# Design review: a nanobody against a rhodanese-related sulfurtransferase

The target was a rhodanese-related sulfurtransferase from Gammaproteobacteria.

Target sequence: MIRELLVTEFDLSRDATIWDVRDAKSYAEGHLKGAVNRPIDGLSAEVLAAVPSGEPVYVLCGGGTKAPRAAALLDGFDAGREVVVLTGGTRKAKAEGLPIETGA

Starting nanobody, numbered sequentially along the chain: QVQLQESGGGLVQPGGSLRLSCAASGGDSSSLFLSWVRQAPGEGREWVSSIWTSFDIPFYADSVKGRFTIARDNVKNTLYLLMDSLKSDDTAVYYCAKDASGPRVTGIDHWGQGTQVTVSS

Backbone model:
């Protein structure tokens, strides 16, 4: 099950699974606080199954189509899993002053 | 409330082409996904293709990948399915559908009346 949520509307104080699906270089150059790097090319049913059952997975990228494509892959691995695309991605997060971290 | 009207079906020889249209009227058209599904006689509905409206990202069933193209025209509020290299196995009634939950279409009750595609020599 796929949903969209503007990145600026996401409550960063919640304990949530947030995956930045960009490559490691882009992630290290700046990423939303709390996001873990899970490059789209490394996504698999096994990676998704490690997330506790019933927990949604939030995905973001720079703000283009990589996060929607990752969400579609995850939905194909587990149709019952809620996957939420954080629209606007890292570019919108930076522009709106959300907390950004650097490094791996 | 949304009304869906499929058209463009017909009789075609194997290897031929058709373009299906789905006009949406009335109601809210803010679905996350727009889809084509088909149903052959005596079979359940089979998902064919979807488009993610916010990003214009198409998705295809393996059985049609490379032969079918989904597209839409937001000005005309119309969904299309361009079908090339048609085979007898493509014979079915084709429906358009709205779905907010994903590219696959299961448990959806919002279908048009359908349009018949028949591929025979």
């Amino acid at each position: 099950m796929i949903r969209e949520l503007l990145v600026t509307e996401f409550d960063l104080s919640r304990d949530a699974t947030i995956w930045d699906v960009r490559d490691a270089k882009s992630y290290a150059e700046g990423h939303l606080k709390g996001a873990v790097n899970r490059p789209i090319d490394g996504l698999s049913a096994e990676v998704l199954a490690a997330v506790p059952s019933g927990e949604p997975v939030y995905v973001l990228c720079g703000g283009g189509t990589k996060a929607p494509r990752a969400a579609a892959l995850l939905d194909g691995f587990d149709a019952g899993r809620e996957v939420v695309v954080l629209t606007g991605g890292t570019r919108k997060a930076k522009a709106e002053g959300l907390p950004i971290e650097t490094g791996a | 409330q949304v009304q869906l009207q499929e058209s463009g079906g017909g009789l075609v020889q194997p290897g031929g082409s058709l373009r299906l249209s789905c006009a949406a009227s009335g109601g809210d058209s803010s679905s996350l996904f727009l889809s084509w599904v088909r149903q052959a006689p005596g079979e359940g509905r089979e998902w064919v293709s979807s488009i993610w409206t916010s990003f214009d990202i198409p998705f295809y069933a393996d059985s049609v990948k490379g032969r079918f193209t989904i597209a839409r025209d937001n000005v005309k509020n119309t969904l299309y399915l361009l079908m090339d290299s048609l085979k007898s196995d493509d014979t079915a009634v084709y429906y358009c559908a709205k779905d907010a939950s994903g590219p696959r279409v299961t448990g959806i009750d919002h279908w048009g009346q359908g349009t018949q595609v028949t591929v025979s020599s």

All structures and outcomes here were computed, so they describe predicted binding and nothing measured.

## Round 1

Mutating the binder's Ser54 to His and Phe59 to Tyr gave a predicted loss against the starting design. Both positions lay in CDR2. His54 kept serine's hydrogen bond to target Glu4 and added packing against it, while Tyr59 rested on target Ala72 as phenylalanine had. These contacts did not explain the loss, and the starting design remained the incumbent.

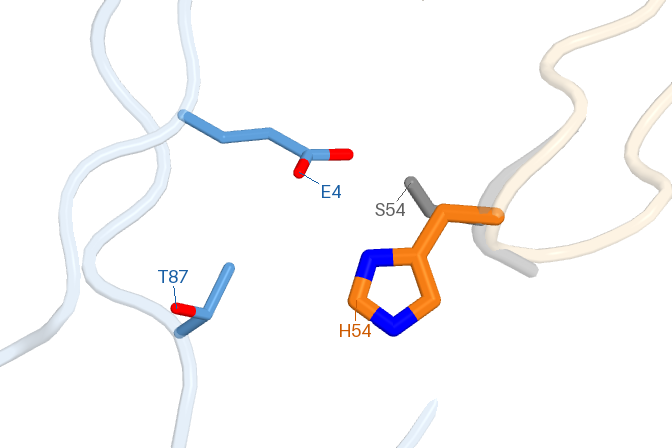
Ser54 to His beside target Glu4 and Thr87, with the old side chain in gray, the new one in orange and target residues in blue. Dashes in these pictures mark polar contacts in a single prediction; the text follows the consensus of the predictions, so the two can differ.

## Round 2

Trp52 to Ile with Arg104 to Ile made a far poorer predicted binder. In CDR2, Trp52 had covered target Ile2, Pro68, Ala71 and Val85 and hydrogen-bonded to Glu4, whereas Arg104 in CDR3 had only grazed target Asp75 and Gly76. The variant could not be placed reliably. Losing the broad indole ring was the likelier cause, although neither mutation was tested alone.

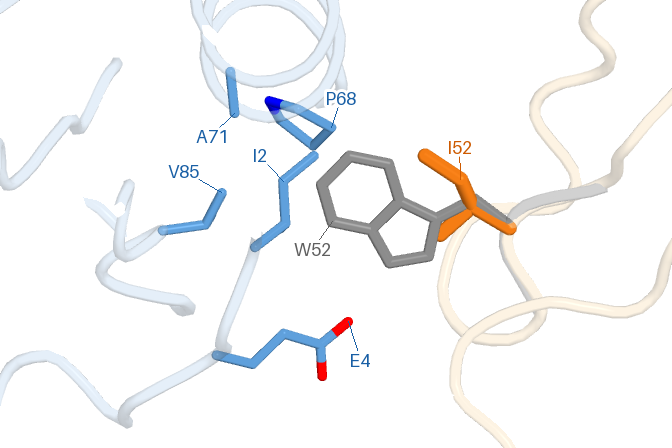
Trp52 to Ile, overlaid on the earlier pose, with target Ile2, Glu4, Pro68, Ala71 and Val85.

## Round 3

Thr53 to Ile, Ile57 to Leu and Pro103 to Met were together predicted to boost binding. Position 53 made no lasting contact before or after, and Leu57 lay against the same helical target residues as isoleucine had: Thr65, Pro68 and Arg69. Pro103 had brushed target Ile2 and Asp75, while the longer Met103 settled on target Ala72.

Elsewhere, the binder's Leu32 reached target Arg3, Phe55 reached target Val85, and Arg104 formed a salt bridge with target Asp75. The benefit may therefore have come from a wider adjustment of the loops. All three mutations entered the incumbent.

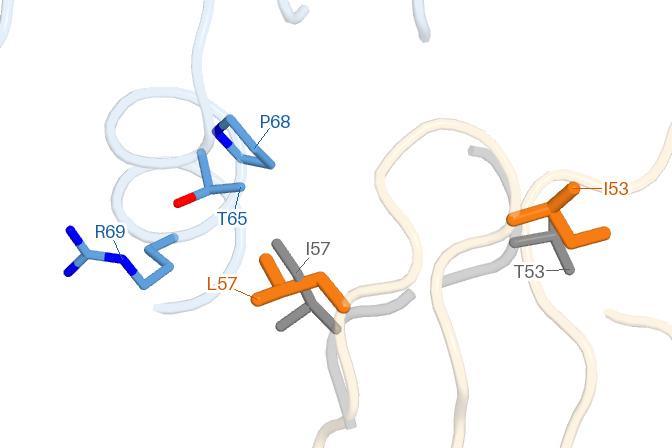
Ile57 to Leu and Thr53 to Ile, with target Thr65, Pro68 and Arg69.

## Round 4

A predicted loss followed Leu32 to Gln, Phe33 to Met and Ser101 to Gln. In CDR1, Leu32 had lain along the target strand at Ile2, Arg3 and Glu4. Glutamine hydrogen-bonded to the backbone of target Ile2 but packed against Glu4 alone. Position 33 stayed marginal, and Gln101 still touched target Met1 but lost the backbone-to-backbone hydrogen bond with Ile2. The new polar contact apparently could not repay what was given up.

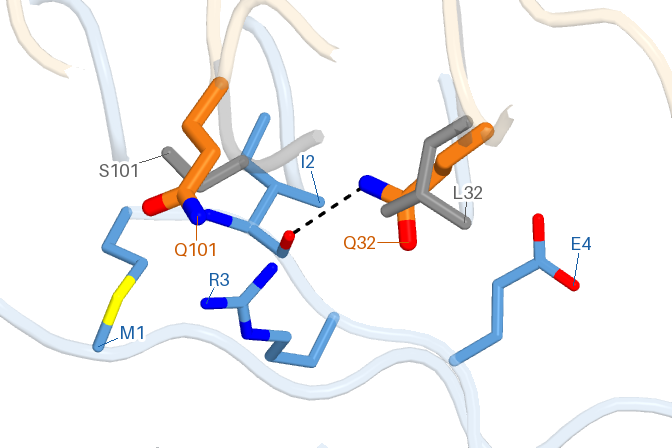
Leu32 to Gln and Ser101 to Gln, with target Met1, Ile2, Arg3 and Glu4.

## Round 5

Trp52 to Leu, Leu57 to Asp and Arg104 to Lys were predicted to diminish binding sharply, and no dependable pose emerged. The mutations removed the central indole, put a charge where leucine had packed against the target helix, and replaced the arginine that had engaged target Asp75 and Ala79. Any of these could have contributed.

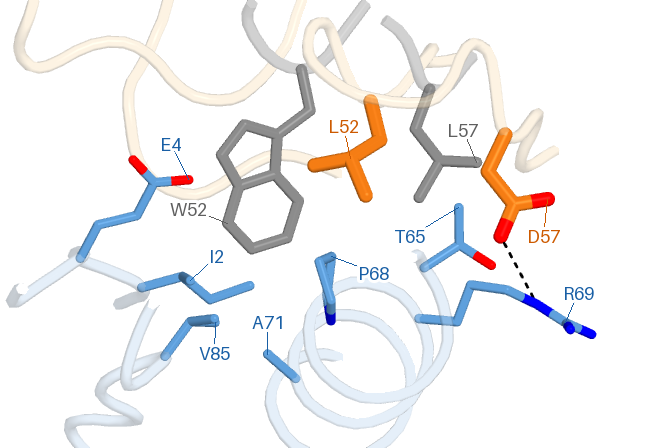
Trp52 to Leu and Leu57 to Asp, with target Ile2, Glu4, Thr65, Pro68, Arg69, Ala71 and Val85.

## Round 6

With Ser54 to Asn and Phe59 to Tyr, the design was a poorer predicted binder. Asn54 preserved the hydrogen bond to target Glu4 and added packing there, and Tyr59 stayed on target Ala72, but the binder's Phe55 slipped off target Val85. A larger residue at 54 may have displaced its neighbor. Tyr59 was also present in round 1, however, so its hydroxyl was equally suspect.

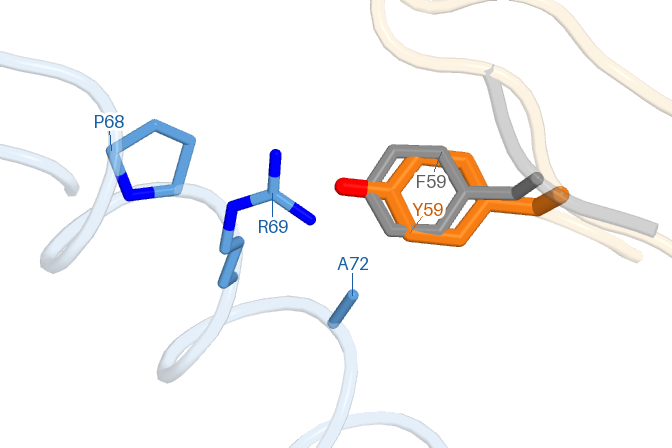
Phe59 to Tyr, with target Pro68, Arg69 and Ala72.

## Round 7

Trp52 to Lys, Ser101 to Val and Arg104 to Trp brought a large predicted loss. As with both earlier replacements of Trp52, the binding geometry became uncertain. A flexible, charged lysine was probably a poor cover for the nonpolar patch around target Ile2 and Val85, and tryptophan at 104 could not supply a salt bridge to target Asp75.

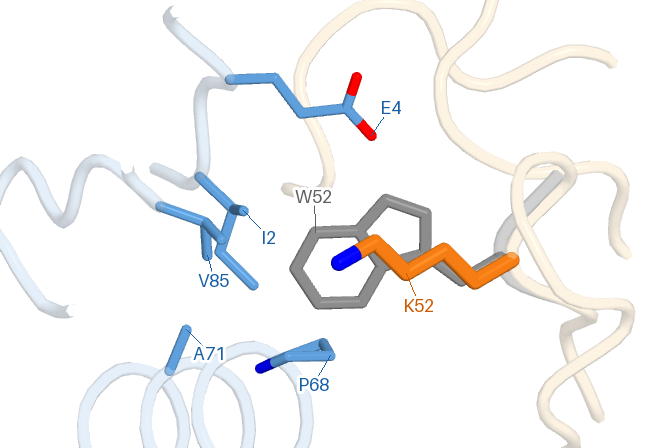
Trp52 to Lys, overlaid on the earlier pose, with target Ile2, Glu4, Pro68, Ala71 and Val85.

## Round 8

Leu32 to Ala and Met103 to Phe were predicted to diminish binding. Alanine gave up leucine's packing on target Ile2, Arg3 and Glu4, retaining only a faint touch on Glu4. Phe103 kept target Ala72 and added Ile2, and the binder's Trp52 gained packing on target Glu4. Shortening residue 32 plausibly cost more than those additions returned.

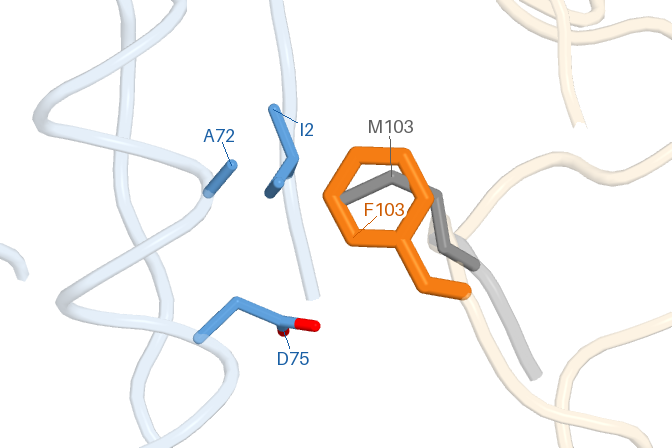
Met103 to Phe, with target Ile2, Ala72 and Asp75.

## Round 9

Combining Phe55 to Pro with Leu57 to Phe produced a much poorer predicted binder, with no trustworthy placement. Phe55 had spanned target Pro68 and Val85, and Leu57 had covered target Thr65, Pro68 and Arg69. Proline removed an aromatic surface and may have distorted CDR2, while a ring at 57 may have crowded the helix.

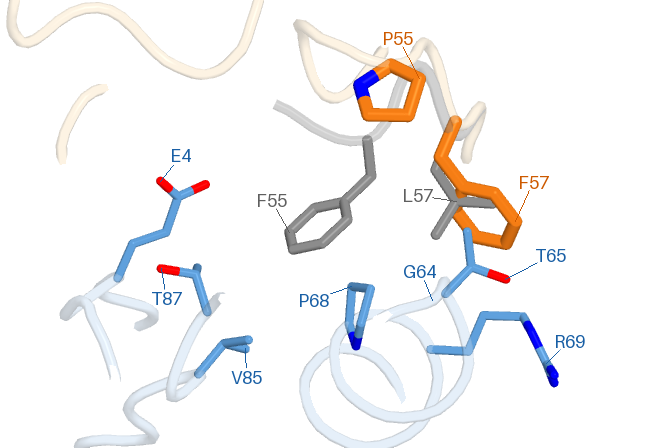
Phe55 to Pro and Leu57 to Phe, overlaid on the earlier pose, with target residues including Thr65, Pro68, Arg69 and Val85.

## Round 10

Ala100 to Gly, Ser101 to Gly and Gly102 to Ser left predicted binding essentially unchanged. Gly101 kept the main-chain hydrogen bond with target Ile2, which required no side chain. Packing on target Met1 passed from the binder's position 101 to Ser102, and position 100 stayed peripheral. The exchange appeared even, and the incumbent was retained.

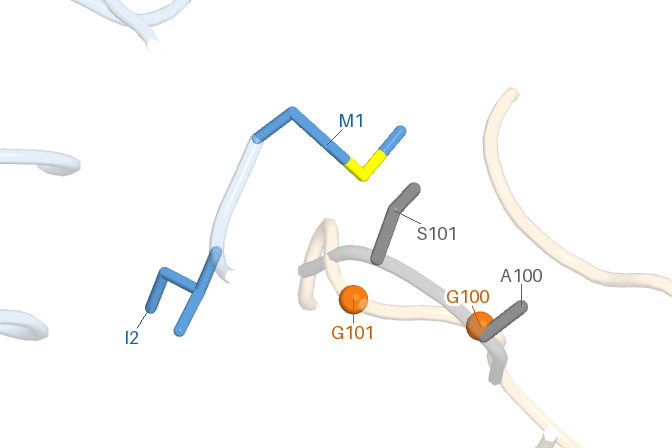
Ser101 to Gly and Ala100 to Gly, with target Met1 and Ile2.

## Round 11

Ser101 to Gly, Gly102 to Ser and Gly107 to Ser yielded a predicted gain and were carried forward. Gly101 again released target Met1 while holding the backbone of Ile2, and Ser102 only skimmed target Met1 and Asp75. Ser107 packed against target Met1, where glycine had made no stable contact. Comparison with round 10 suggested that the benefit came from adding Ser107, keeping Ala100, or both.

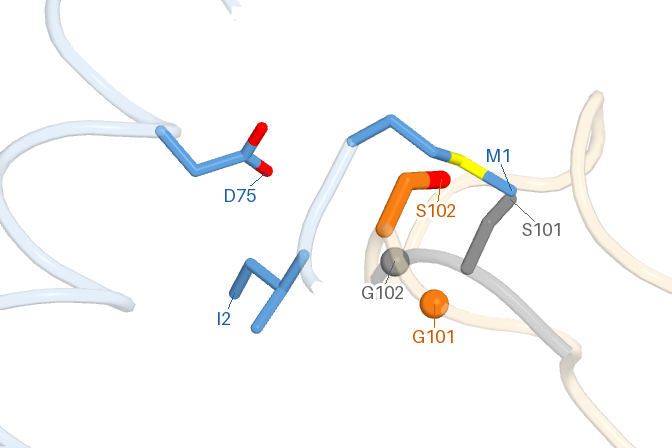
Ser101 to Gly and Gly102 to Ser, with target Met1, Ile2 and Asp75.

## Round 12

Ala100 to Leu and Met103 to Trp caused a steep predicted loss. Leu100 lacked even alanine's light touch on target Met1 and Ile2, and Trp103 merely kept the contact with target Ala72. The binder's Leu57, Arg104 and Ser107 lost their packing on target Thr65, Ala79 and Met1, respectively. Such scattered losses suggested that the added bulk had shifted the binder.

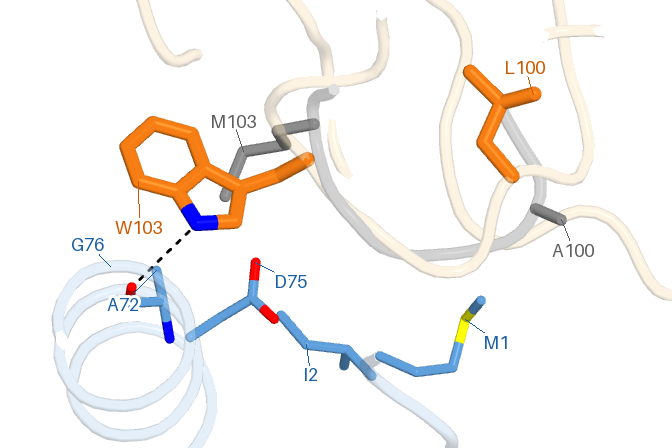
Met103 to Trp and Ala100 to Leu, with target Met1, Ile2, Ala72, Asp75 and Gly76.

## Round 13

The variant carrying Ser54 to Arg and Ser107 to Tyr was a poorer predicted binder. Arg54 replaced the hydrogen bond to target Glu4 with a salt bridge and leaned on Glu4 and Thr87, while Tyr107 lost hold of target Met1. That lost contact, or the cost of confining a long charged side chain, may have outweighed the new charge pair.

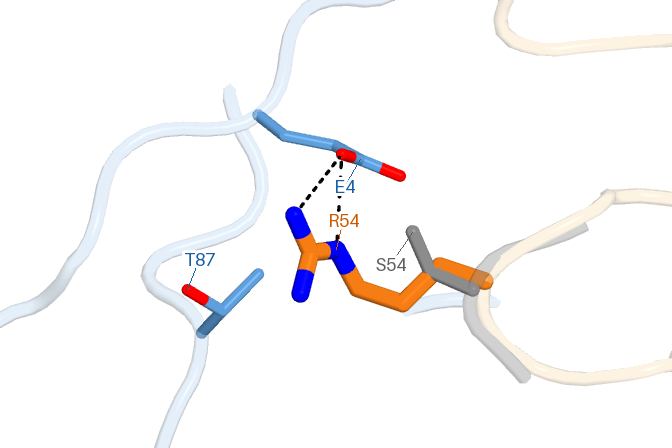
Ser54 to Arg, with target Glu4 and Thr87.

## Round 14

Phe55 to His, Ser102 to Gly and Arg104 to His were predicted to diminish binding greatly. His55 kept target Pro68 and hydrogen-bonded to Glu4, but surrendered Val85 and Thr87. His104 retained target Ala79 and hydrogen-bonded to Asp75, without arginine's salt bridge. Position 102 remained marginal, and the binder's Leu57 left target Thr65. The smaller, more polar ring at 55 probably suited the nonpolar surface less well, though its effect was not isolated.

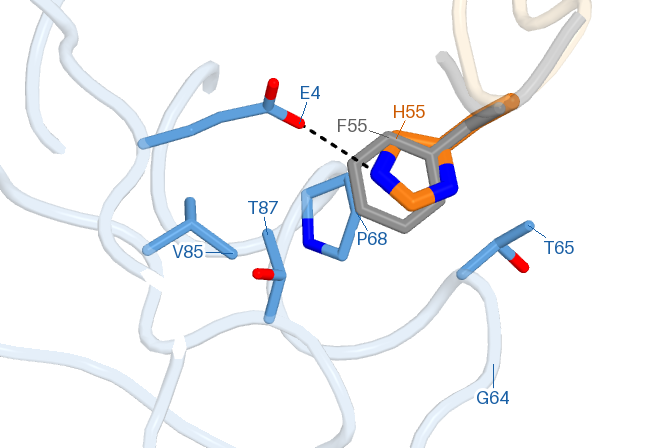
Phe55 to His, with target Glu4, Gly64, Thr65, Pro68, Val85 and Thr87.

## Round 15

Ala100 to Phe and Gly101 to Val led to a large predicted loss. Val101 maintained the backbone bond with target Ile2 and gained packing on Met1, a contact the binder's Ser107 lost. Phe100 found no steady partner. These modest changes hardly explained so large a loss, although, as in round 12, bulk at 100 may have disturbed CDR3.

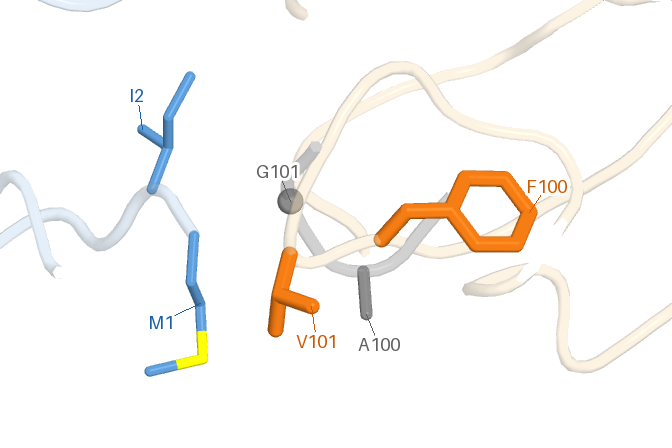
Gly101 to Val and Ala100 to Phe, with target Met1 and Ile2.

## Round 16

Phe33 to Tyr, Phe55 to Ile and Ala100 to Glu made a far poorer predicted binder. Tyr33 sat more firmly on target Ile2, but Ile55 held only target Pro68, dropping Val85 and Thr87, and Glu100 made no lasting contact. The binder's Leu57 lost target Pro68, and Arg104 lost both its salt bridge to target Asp75 and its packing on Ala79. New hydrogen bonds from the binder's Ser102 and Met103 to target Asp75 apparently did not compensate.

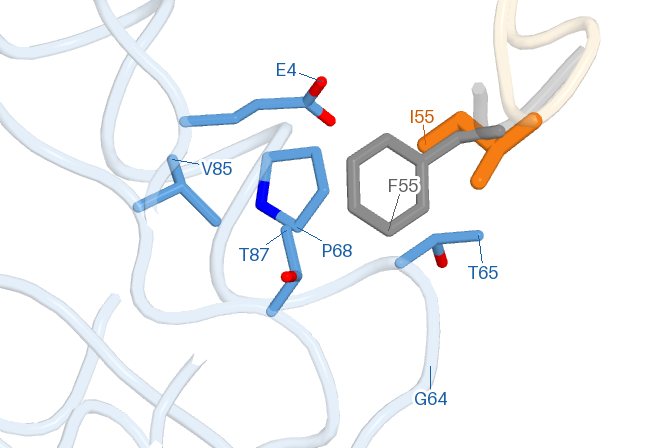
Phe55 to Ile, with target Glu4, Gly64, Thr65, Pro68, Val85 and Thr87.

## Round 17

Asp99 to Leu and Gly101 to Arg were predicted to boost binding, and both joined the incumbent. Arg101 kept the main-chain pairing with target Ile2 and added another hydrogen bond to that backbone. It also packed along target Met1 and Arg3 and formed a salt bridge with Glu82.

These additions seemed to outweigh the nearby positive charge of target Arg3 and the loss of the binder's Met103 packing, Ser107 packing and Arg104 salt bridge. Neither residue at 99 engaged the target steadily, but an effect on loop shape could not be excluded.

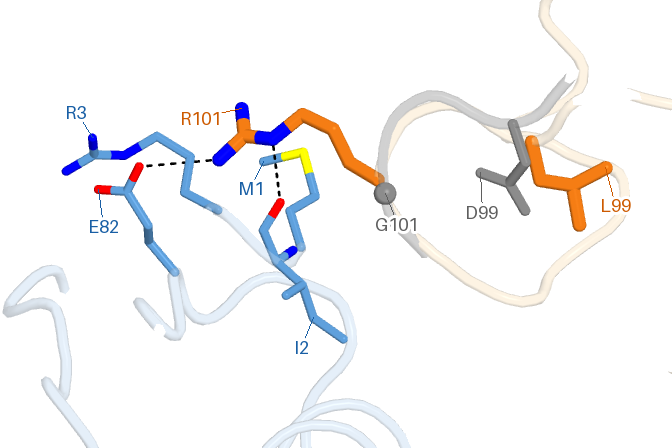
Gly101 to Arg and Asp99 to Leu, with target Met1, Ile2, Arg3 and Glu82.

## Round 18

Leu57 to His, Arg101 to Trp and Arg104 to Leu resulted in a heavy predicted loss. His57 kept target Thr65 but traded Pro68 for Arg69. Trp101 retained target Met1 and the main-chain pairing, yet lost Arg3, the Glu82 salt bridge and the extra bond to Ile2. Leu104 stayed on target Ala79 without bonding to the Asp75 backbone. Although the binder's Met103 regained target Ala72, nonpolar bulk seemed a poor substitute for the arginines' polar contacts.

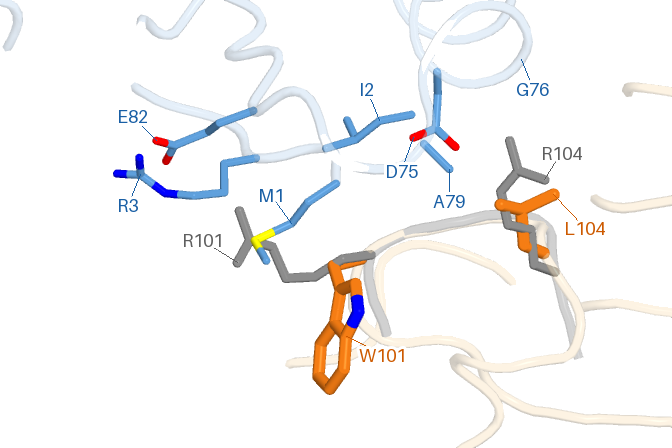
Arg101 to Trp and Arg104 to Leu, with target Met1, Ile2, Arg3, Asp75, Gly76, Ala79 and Glu82.

## What the predictions favored

The best design came from round 17 and also inherited mutations from rounds 3 and 11. It was a far better predicted binder than the starting nanobody, with a confidently modelled interface.

Final sequence: QVQLQESGGGLVQPGGSLRLSCAASGGDSSSLFLSWVRQAPGEGREWVSSIWISFDLPFYADSVKGRFTIARDNVKNTLYLLMDSLKSDDTAVYYCAKLARSMRVTSIDHWGQGTQVTVSS

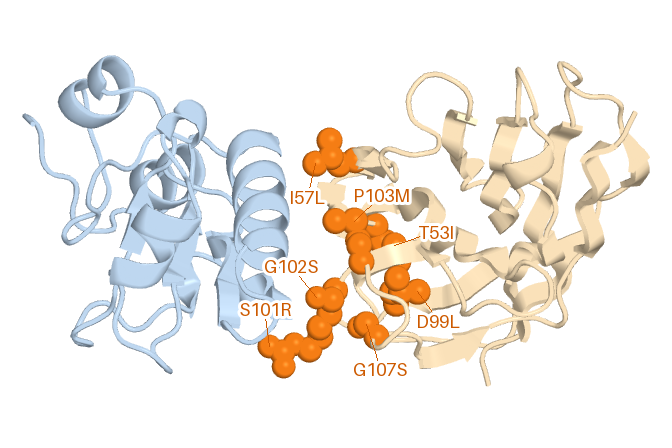
The final complex, with the target in pale blue, the binder in pale orange and side chains that differ from the start as orange spheres.

Every round combined mutations, so preferences at single positions remained inferences. The predictions favored a nonpolar CDR2 core, with Trp52 over target Ile2, Pro68, Ala71 and Val85, flanked by Phe55, an aliphatic residue at 57 and Phe59. Target Glu4 was well served by hydrogen bonds from the binder's Trp52 and a small Ser54.

Along the target's first strand, they favored leucine at binder position 32 and a backbone hydrogen bond from position 101, best supplied by an arginine that also reached target Glu82. The binder's Ser102 and Arg104 provided polar partners for target Asp75.

The predictions argued against replacing Trp52 or Phe55, shortening Leu32 or making it polar, and enlarging Ser54 or Ala100. Variants with tyrosine at 59, an aromatic residue at 103 or no arginine at 104 also fared worse.